Target, the exodeoxyribonuclease 7 small subunit from the Terrabacteria group: MNQKMTFEQAMDKLSDIVQQLESASAPLDKTMKLYDEGVKLTAFCYHKLQTAEQKLKTISEGKDKNETAD

Starting antibody Fv, numbered sequentially along its heavy (H:) and light (L:) chains: VH: EVQLVESGGGLVQPGGSLRLSCAASGFTFSDYVMNWVRQAPGKGLEWVGEIYLKPSSYTTHYAESVKGRFTISRDDSKNSLYLQMNSLKTEDTAVYYCAREEFGDGDETSLLLGLDPWGQGTTVTVSS VL: DIVMTQTPLSLSVTPGQPASISCKSSQSYDPNNLFYTINWVLQKPGQSPQRLIYEISNRFSGVPDRFSGSGSGTDFTLKISRVEAEDVGVYYCMQSSLGYTFGQGTKLEIK

The two are predicted to dock like this:
Amino acid sequence: MNQKMTFEQAMDKLSDIVQQLESASAPLDKTMKLYDEGVKLTAFCYHKLQTAEQKLKTISEGKDKNETAD
Amino acid sequence: EVQLVESGGGLVQPGGSLRLSCAASGFTFSDYVMNWVRQAPGKGLEWVGEIYLKPSSYTTHYAESVKGRFTISRDDSKNSLYLQMNSLKTEDTAVYYCAREEFGDGDETSLLLGLDPWGQGTTVTVSS
Amino acid sequence: DIVMTQTPLSLSVTPGQPASISCKSSQSYDPNNLFYTINWVLQKPGQSPQRLIYEISNRFSGVPDRFSGSGSGTDFTLKISRVEAEDVGVYYCMQSSLGYTFGQGTKLEIK
């Protein structure tokens, strides 16, 4: 069963990965996989932020046009 | 519309070098992970490598078959992806595709939608 | 290292008949691996690959409903309920995790 991942859930998962990496307790192979997953989660989070920022810009521009049309 | 256009393919001798380019348009290139995939004549698809975003220090990963010989880079100001191929072997003969990694946007059931779009490819021939 | 094994590697089908393509992964699906997924792509003759199915069973926009994906664990299937002439090409399953791994491809032909 697939569930959507919220930005907050992705950030929580990224925080868990960082904590594991900082502990330096995992074997090298596992550490490299954690780092790579963290890199991809970072890319996902920035994509979510960019999408949200663009939606906010669109709403603001529409509101500004309505407010100044008169 | 989203477009990827590869270029720079050609004929090169074993041991030589070649640099491929992929020009992107129709989307914010700097926000996307990019990939190279190749296909030898009459063979299947083979992933070559990927390059991440500036916030990830442009981290790259490579298939074992090309590691140490190929380098992926990008120039976000030019909306361009590159593949530097060194120490070429006859086994590197293939059509090379660039492809964009697509993420779900919160209305999807999945975080990752795979590779879309793909370019039309550029042909590299490594032969004496 | 992950290996994706497709069967059959070649399939000859009478138009209007069903087709089924199997893909077996050496790595079991893990819900804790956020970016592990199984996708299907089609490469029609003389063209670059095009998307069909993401995350096992979800059709992309524009993909006919005669295509369906299913599976779990290590075993995944692409089905075409009624093959048409335009379906000719090579079908690849692909797995995403840390990079991509493709199956060997299954060539679909009309007999």
């Amino acid at each position: 069963m697939n569930q959507k991942m919220t930005f907050e859930q992705a950030m929580d998962k990224l925080s868990d990965i960082v904590q594991q990496l900082e502990s330096a307790s995992a074997p090298l192979d596992k550490t490299m996989k954690l780092y790579d997953e963290g890199v991809k989660l970072t890319a996902f989070c920035y994509h979510k932020l960019q999408t949200a920022e663009q939606k906010l810009k669109t709403i603001s521009e529409g509101k500004d046009k309505n407010e100044t049309a008169d | 519309e989203v477009q990827l256009v590869e270029s720079g393919g050609g004929l090169v001798q074993p041991g030589g070098s070649l640099r491929l380019s992929c020009a992107a348009s129709g989307f914010t290139f700097s926000d996307y992970v990019m990939n190279w995939v190749r296909q030898a004549p009459g063979k299947g698809l083979e992933w070559v490598g990927e390059i991440y975003l500036k916030p990830s220090s442009y981290t790259t990963h490579y298939a074992e078959s090309v590691k140490g010989r190929f380098t992926i880079s990008r120039d976000d100001s030019k909306n361009s992806l590159y593949l530097q191929m060194n120490s070429l072997k006859t086994e590197d003969t293939a059509v090379y595709y660039c492809a964009r990694e697509e993420f779900g946007d919160g209305d999807e059931t999945s975080l990752l939608l795979g590779l879309d779009p793909w370019g039309q490819g550029t042909t590299v021939t490594v032969s004496s | 290292d992950i290996v994706m094994t497709q069967t059959p590697l070649s399939l000859s089908v009478t138009p209007g008949q069903p087709a089924s393509i199997s893909c077996k992964s050496s790595q079991s699906y893990d819900p804790n691996n956020l970016f592990y997924t199984i996708n299907w792509v089609l490469q029609k003759p003389g063209q670059s690959p095009q998307r069909l199915i993401y995350e096992i069973s979800n059709r992309f926009s524009g993909v006919p409903d005669r295509f369906s994906g299913s599976g779990s664990g290590t075993d995944f299937t692409l089905k075409i309920s009624r093959v048409e002439a335009e379906d000719v090409g090579v079908y690849y399953c692909m797995q995403s995790s840390l990079g991509y791994t493709f199956g060997q491809g299954t060539k679909l032909e009309i007999k």

All structures and effects on binding described here are inferred by computation, not measured.

## Variant 1: H:F29L

H:F29L is predicted to render the binder neither more nor less potent. Neither side chain keeps a contact with the target from this CDR-H1 position, which may explain the tolerance. Elsewhere, H:Thr59 comes to rest on target Val39. The starting design remains the parent sequence.

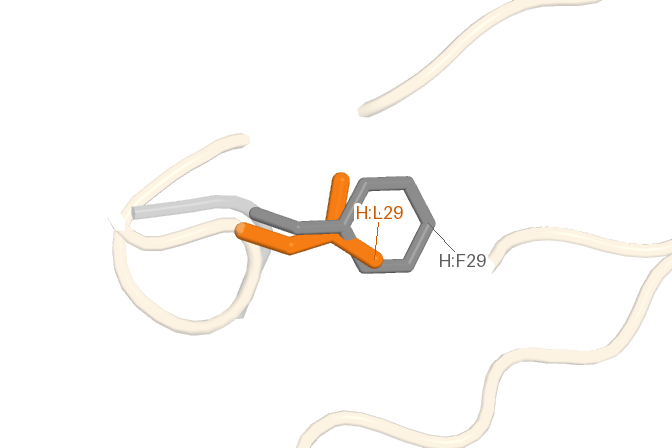
H:F29L, with the old side chain gray and the new one orange; target residues, blue in the close-ups, are too distant to appear here. These views use one predicted model apiece and draw its polar contacts as dashes; the description keeps to bonds found in a majority of the models.

## Variant 2: L:N58L

L:N58L has no computed effect on binding. Neither residue engages the target from this CDR-L2 site. Contacts shift elsewhere, including a new salt bridge between H:Asp105 and target Lys48, but the mutation is not kept.

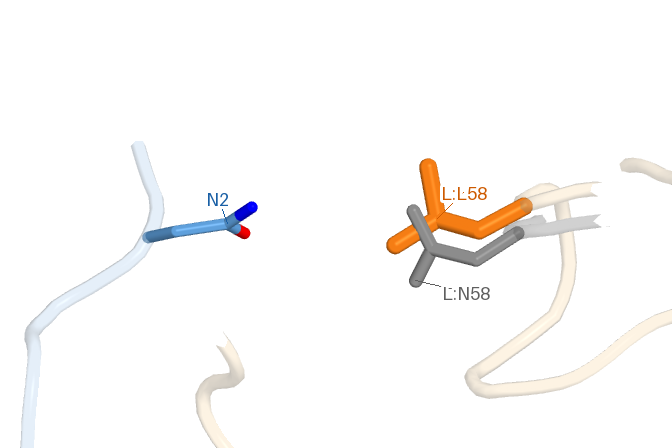
L:N58L near target Asn2.

## Variant 3: H:Y52N

Per the model, H:Y52N probably leaves recognition of the target intact. The CDR-H2 tyrosine lies against target Val39 and Lys40, which the shorter asparagine only grazes. New salt bridges, from H:Glu50 to target Lys40 and from H:Asp107 to target Lys4, may offset the lost packing. Tyrosine stays.

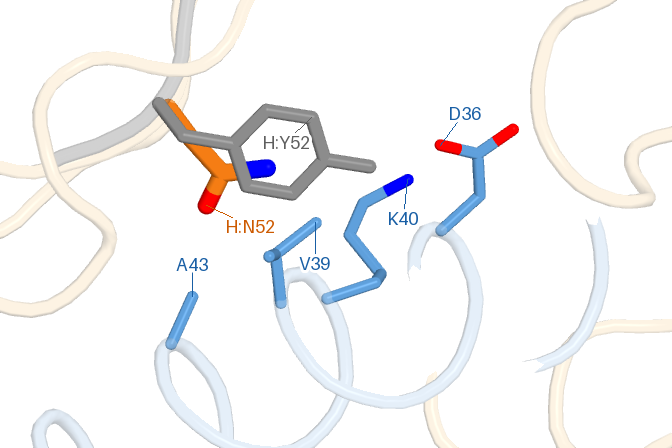
H:Y52N with target Asp36, Val39, Lys40 and Ala43.

## Variant 4: L:L34Y

Predicted affinity for the L:L34Y variant stays about the same. In CDR-L1, tyrosine preserves leucine's contacts with target Met5 and Lys13 but gives up Leu41. A ring appears to be an adequate substitute here, and the parent sequence is unchanged.

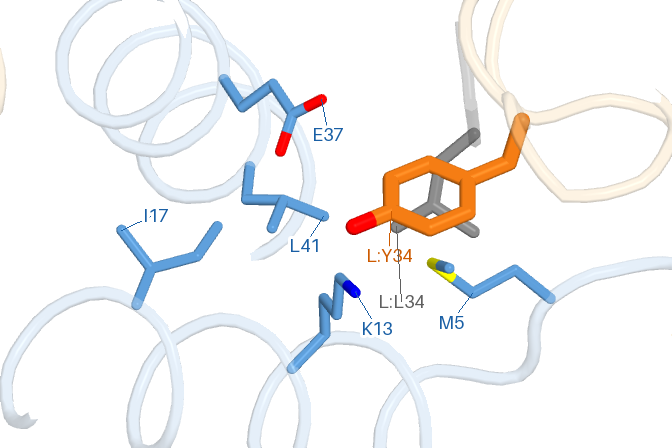
L:L34Y among target Met5, Lys13, Ile17, Glu37 and Leu41.

## Variant 5: L:N33A

L:N33A is predicted to render the binder more potent. The CDR-L1 asparagine only brushes target Glu37, and alanine has similarly faint contact with Gln3 and Glu37, while neighboring L:Leu34 loses its contact with target Met5. These contacts do not explain the gain. The mutation enters the parent sequence.

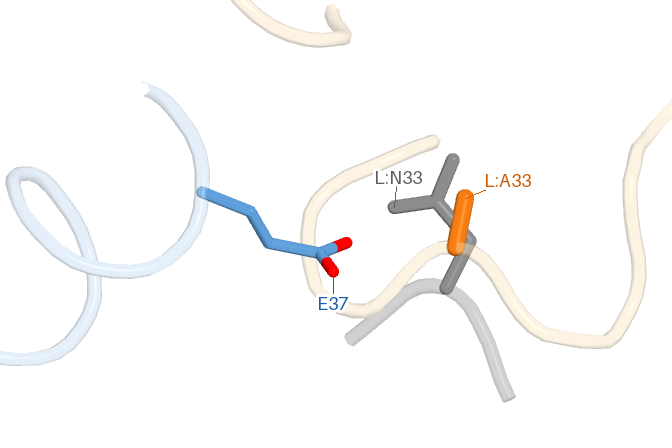
L:N33A beside target Glu37.

## Variant 6: L:A33V

L:A33V has essentially no effect on modelled binding. Where alanine skims the target, valine makes a backbone hydrogen bond to target Gln3. Its extra methyl groups find no steady packing, which may be why they add nothing. Alanine is retained.

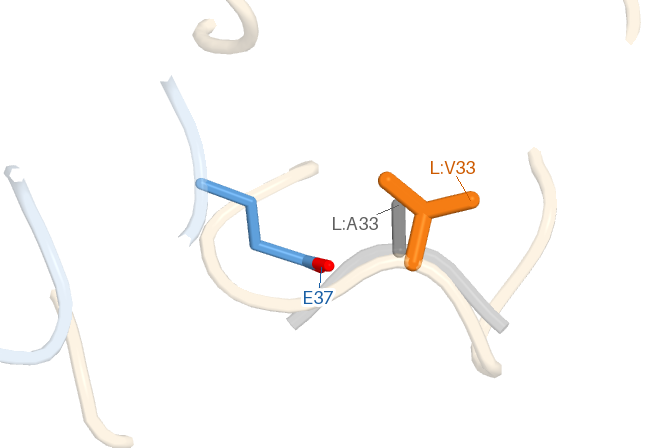
L:A33V beside target Glu37.

## Variant 7: H:T28K, L:Y29V and L:F35Y

Per the model, H:T28K, L:Y29V and L:F35Y together probably impair recognition severely. In the parent sequence, H:Thr28 has no stable partner, L:Tyr29 rests on target Met1, and L:Phe35 covers target Lys40 and Leu41. The variant cannot be placed reliably on the target, so its contacts are unknown. Removing one CDR-L1 ring or adding a hydroxyl to the other beside a nonpolar surface could be costly, but no mutation can be blamed individually. All are discarded.

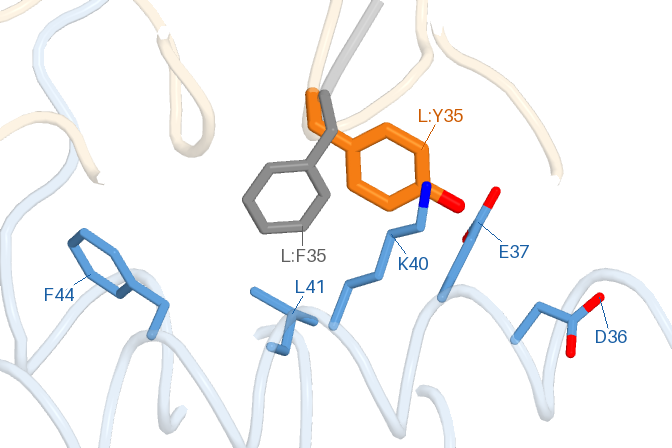
L:F35Y with target Asp36, Glu37, Lys40, Leu41 and Phe44.

## Variant 8: H:E108D

Predicted affinity for the H:E108D variant holds level. Both CDR-H3 residues make only glancing contact with target Lys4, so shortening the side chain while keeping its charge plausibly changes little. Glutamate remains.

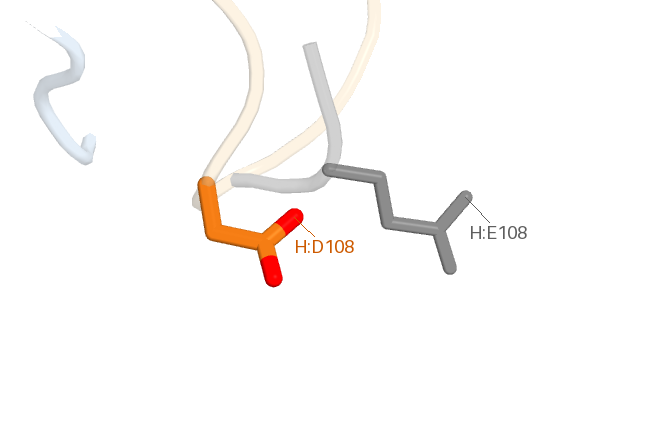
H:E108D, with the old binder overlaid on the new pose and no target residue near enough to draw.

## Variant 9: H:D107T

H:D107T is expected to render the binder less potent. This CDR-H3 aspartate lightly touches target Lys4, Met5 and Thr6, whereas threonine grazes only Lys4. Losing a negative charge near that lysine may be the cost, although the parent shows no steady salt bridge there and contacts also shift at H:Ser56 and L:Leu34. The mutation is dropped.

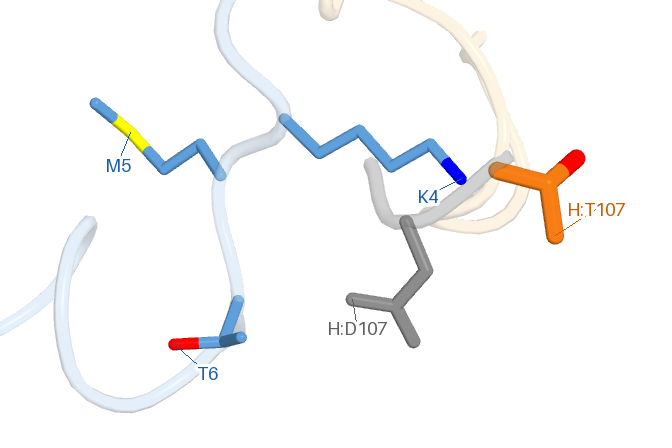
H:D107T near target Lys4, Met5 and Thr6.

## Variant 10: L:L34P

L:L34P weakens predicted binding. Leucine now contacts target Lys13 and Glu37, with a backbone hydrogen bond to the latter. Proline meets target Met5 and Lys13 but loses Glu37. Since tyrosine is tolerated in an earlier background, proline's missing amide hydrogen or its constraint on the loop is a likely cause. Leucine stays.

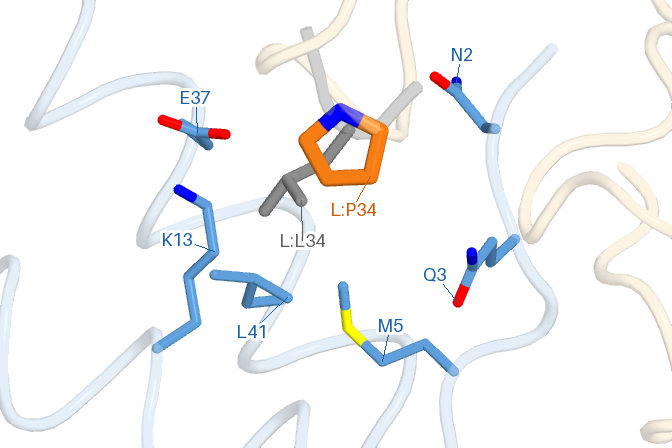
L:L34P with nearby target residues, including Met5, Lys13, Glu37 and Leu41.

## Variant 11: H:L53P, H:S56V and L:A33L

Per the model, combining H:L53P, H:S56V and L:A33L probably leaves recognition as it is. In CDR-H2, H:Pro53 keeps target Ala43 but loses Tyr46, while H:Val56 adds target Thr42 to serine's contact with Val39. L:Leu33 scarcely reaches target Glu37, and H:Leu111 loses a backbone hydrogen bond with target Gln3. Gains and losses may cancel, and the parent sequence stands.

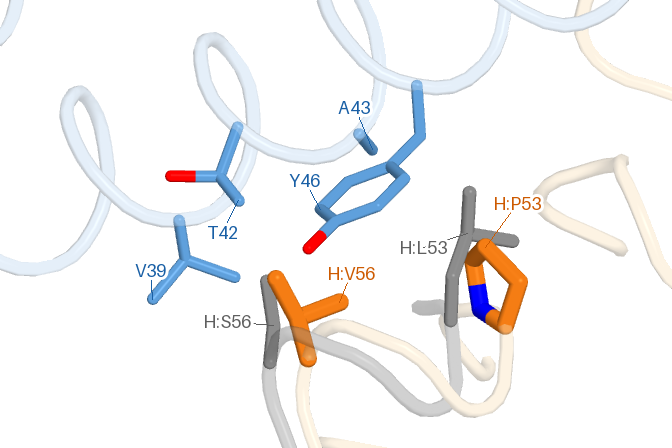
H:S56V and H:L53P facing target Val39, Thr42, Ala43 and Tyr46.

## Variant 12: H:D31F

Predicted affinity for the H:D31F variant goes up. The CDR-H1 aspartate contacts only target Gln50. Phenylalanine spreads across Gln50, Thr51 and Gln54 and adds a backbone hydrogen bond to target His47. Even polar helix residues offer carbon surface to a ring, and this wider coverage plausibly outweighs a lost hydrogen bond between H:His61 and target Asp36. The mutation joins L:N33A in the parent sequence.

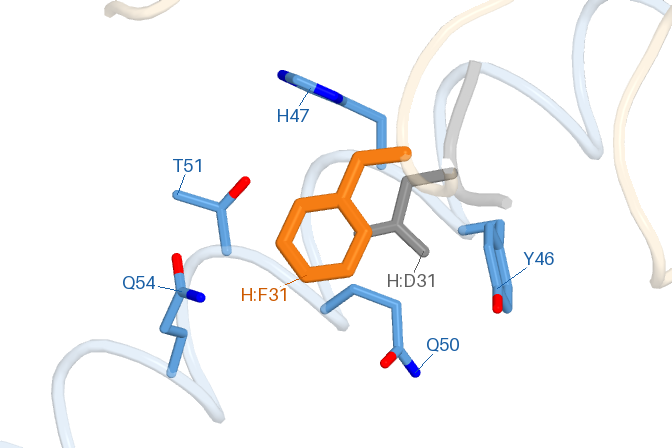
H:D31F along target Tyr46, His47, Gln50, Thr51 and Gln54.

## Variant 13: H:S56V

H:S56V alone is predicted to leave the binder about as potent as before. Serine now only skirts target Val39, while the branched, nonpolar valine sits against both Val39 and Thr42. That added packing seems insufficient by itself, and the variant is set aside.

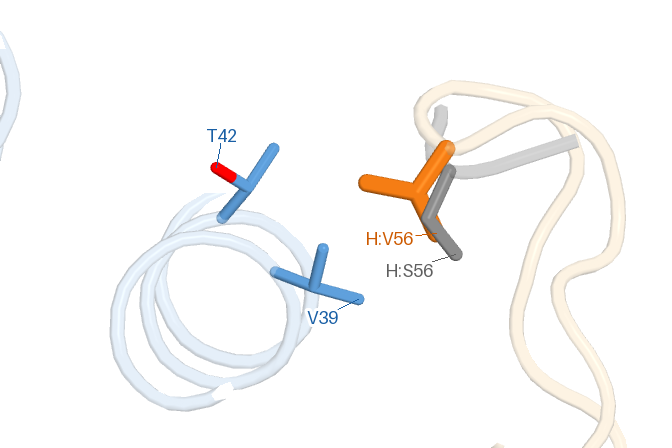
H:S56V beside target Val39 and Thr42.

## Variant 14: H:L53P, H:T109L and L:A33H

Together, H:L53P, H:T109L and L:A33H weaken computed binding. H:Pro53 retains target Ala43 and Tyr46, and L:His33 is as peripheral as alanine. In CDR-H3, H:Leu109 keeps the backbone pairing with target Met5 but loses threonine's contact with Phe44. H:Phe31 also gains target Tyr46 while losing Thr51 and its bond to His47. These losses may matter, but no mutation is isolated and the set is rejected.

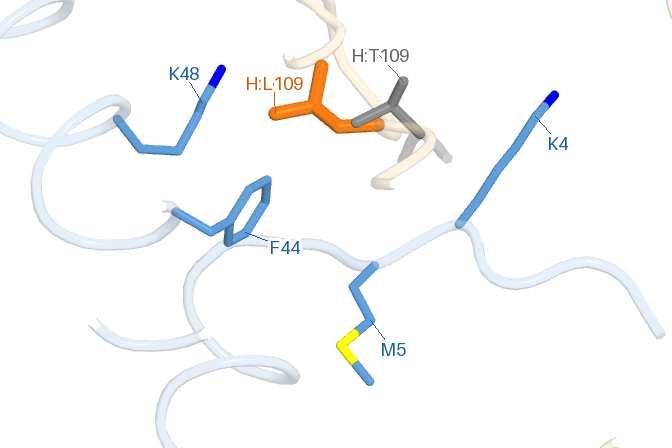
H:T109L with target Lys4, Met5, Phe44 and Lys48.

## Variant 15: H:V33I, H:L53P and H:S56V

Per the model, H:V33I, H:L53P and H:S56V together probably enhance recognition. In CDR-H1, H:Val33 hardly reaches target Ala43, whereas the longer isoleucine presses against both Lys40 and Ala43. H:Pro53 keeps target Ala43 and Tyr46, and H:Val56 covers Val39 and Thr42. H:Tyr32 gains a hydrogen bond to target His47 and H:Leu112 meets target Lys40, although H:Phe31 loses its His47 bond and Thr51 contact.

Fuller nonpolar packing along the helix is a plausible explanation. Variants 11 and 13 suggest a role for isoleucine, but it is never tested alone, so credit belongs to the combination. All three enter the parent sequence.

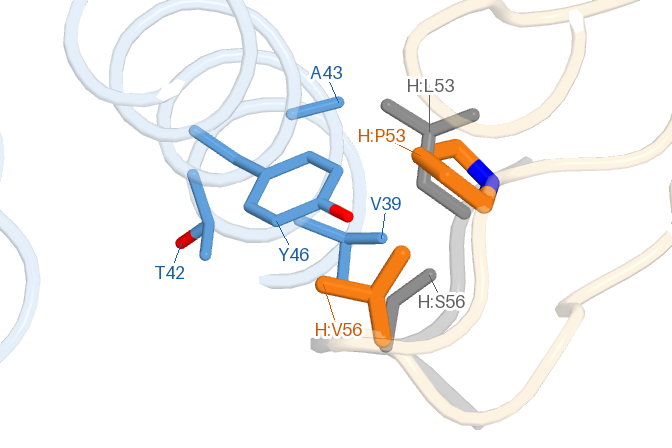
H:L53P and H:S56V facing target Val39, Thr42, Ala43 and Tyr46.

## Variant 16: H:P55M, H:E108V and L:S97G

Predicted affinity for the variant with H:P55M, H:E108V and L:S97G is about unchanged. H:Met55 touches target Tyr46 as proline does, and H:Val108 keeps target Lys4 but releases Met5 and Thr6. L:Gly97 replaces a faint contact with target Lys40 by a backbone hydrogen bond, and L:Leu34 gains target Leu41. These gains may balance further losses at H:Tyr32 and H:Pro53. None of the mutations is adopted.

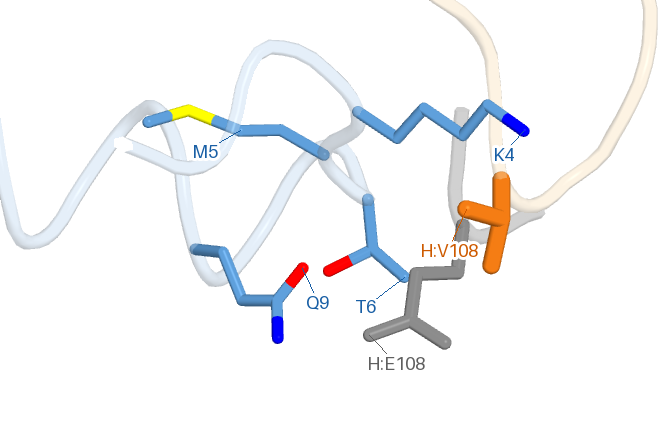
H:E108V near target Lys4, Met5, Thr6 and Gln9.

## The resulting design

The best design carries L:N33A, H:D31F, H:V33I, H:L53P and H:S56V. Its predicted binding is far better than that of the starting Fv, with moderate confidence in the modelled interface.

Its sequence: VH: EVQLVESGGGLVQPGGSLRLSCAASGFTFSFYIMNWVRQAPGKGLEWVGEIYPKPVSYTTHYAESVKGRFTISRDDSKNSLYLQMNSLKTEDTAVYYCAREEFGDGDETSLLLGLDPWGQGTTVTVSS VL: DIVMTQTPLSLSVTPGQPASISCKSSQSYDPNALFYTINWVLQKPGQSPQRLIYEISNRFSGVPDRFSGSGSGTDFTLKISRVEAEDVGVYYCMQSSLGYTFGQGTKLEIK

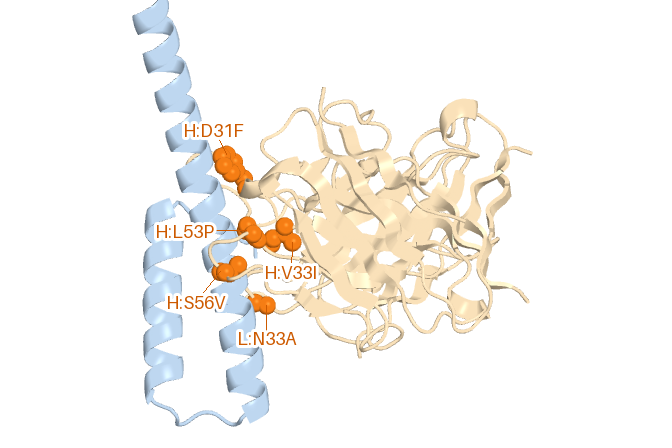
The whole final complex, with the target pale blue, the binder pale orange and side chains that differ from the start as orange spheres.

## What the target wants from a binder

The predictions favor aromatic and nonpolar coverage of the target helix from Val39 to Gln54. A ring at H:31 suits target Gln50 and Gln54, while H:Ile33, H:Pro53 and H:Val56 are favored as a set around Val39 to Tyr46. H:Tyr32 bonds to target His47, H:Phe103 covers Ala43, Phe44 and His47, and acidic H:Glu101 pairs with Lys40. These three appear central, although no variant replaces them.

Near the target's N-terminus, H:Thr109 and H:Leu111 make backbone hydrogen bonds while also contacting target Phe44, and aspartate is favored over threonine at H:107. On the light chain, the predictions favor alanine or valine at L:33 and accept leucine or tyrosine at L:34, with L:Phe35 lying over target Lys40 and Leu41.

They argue against proline at L:34, against the combination of H:L53P, H:T109L and L:A33H, and most strongly against combining H:T28K, L:Y29V and L:F35Y. An added contact alone, as with H:S56V, does not ensure better predicted binding.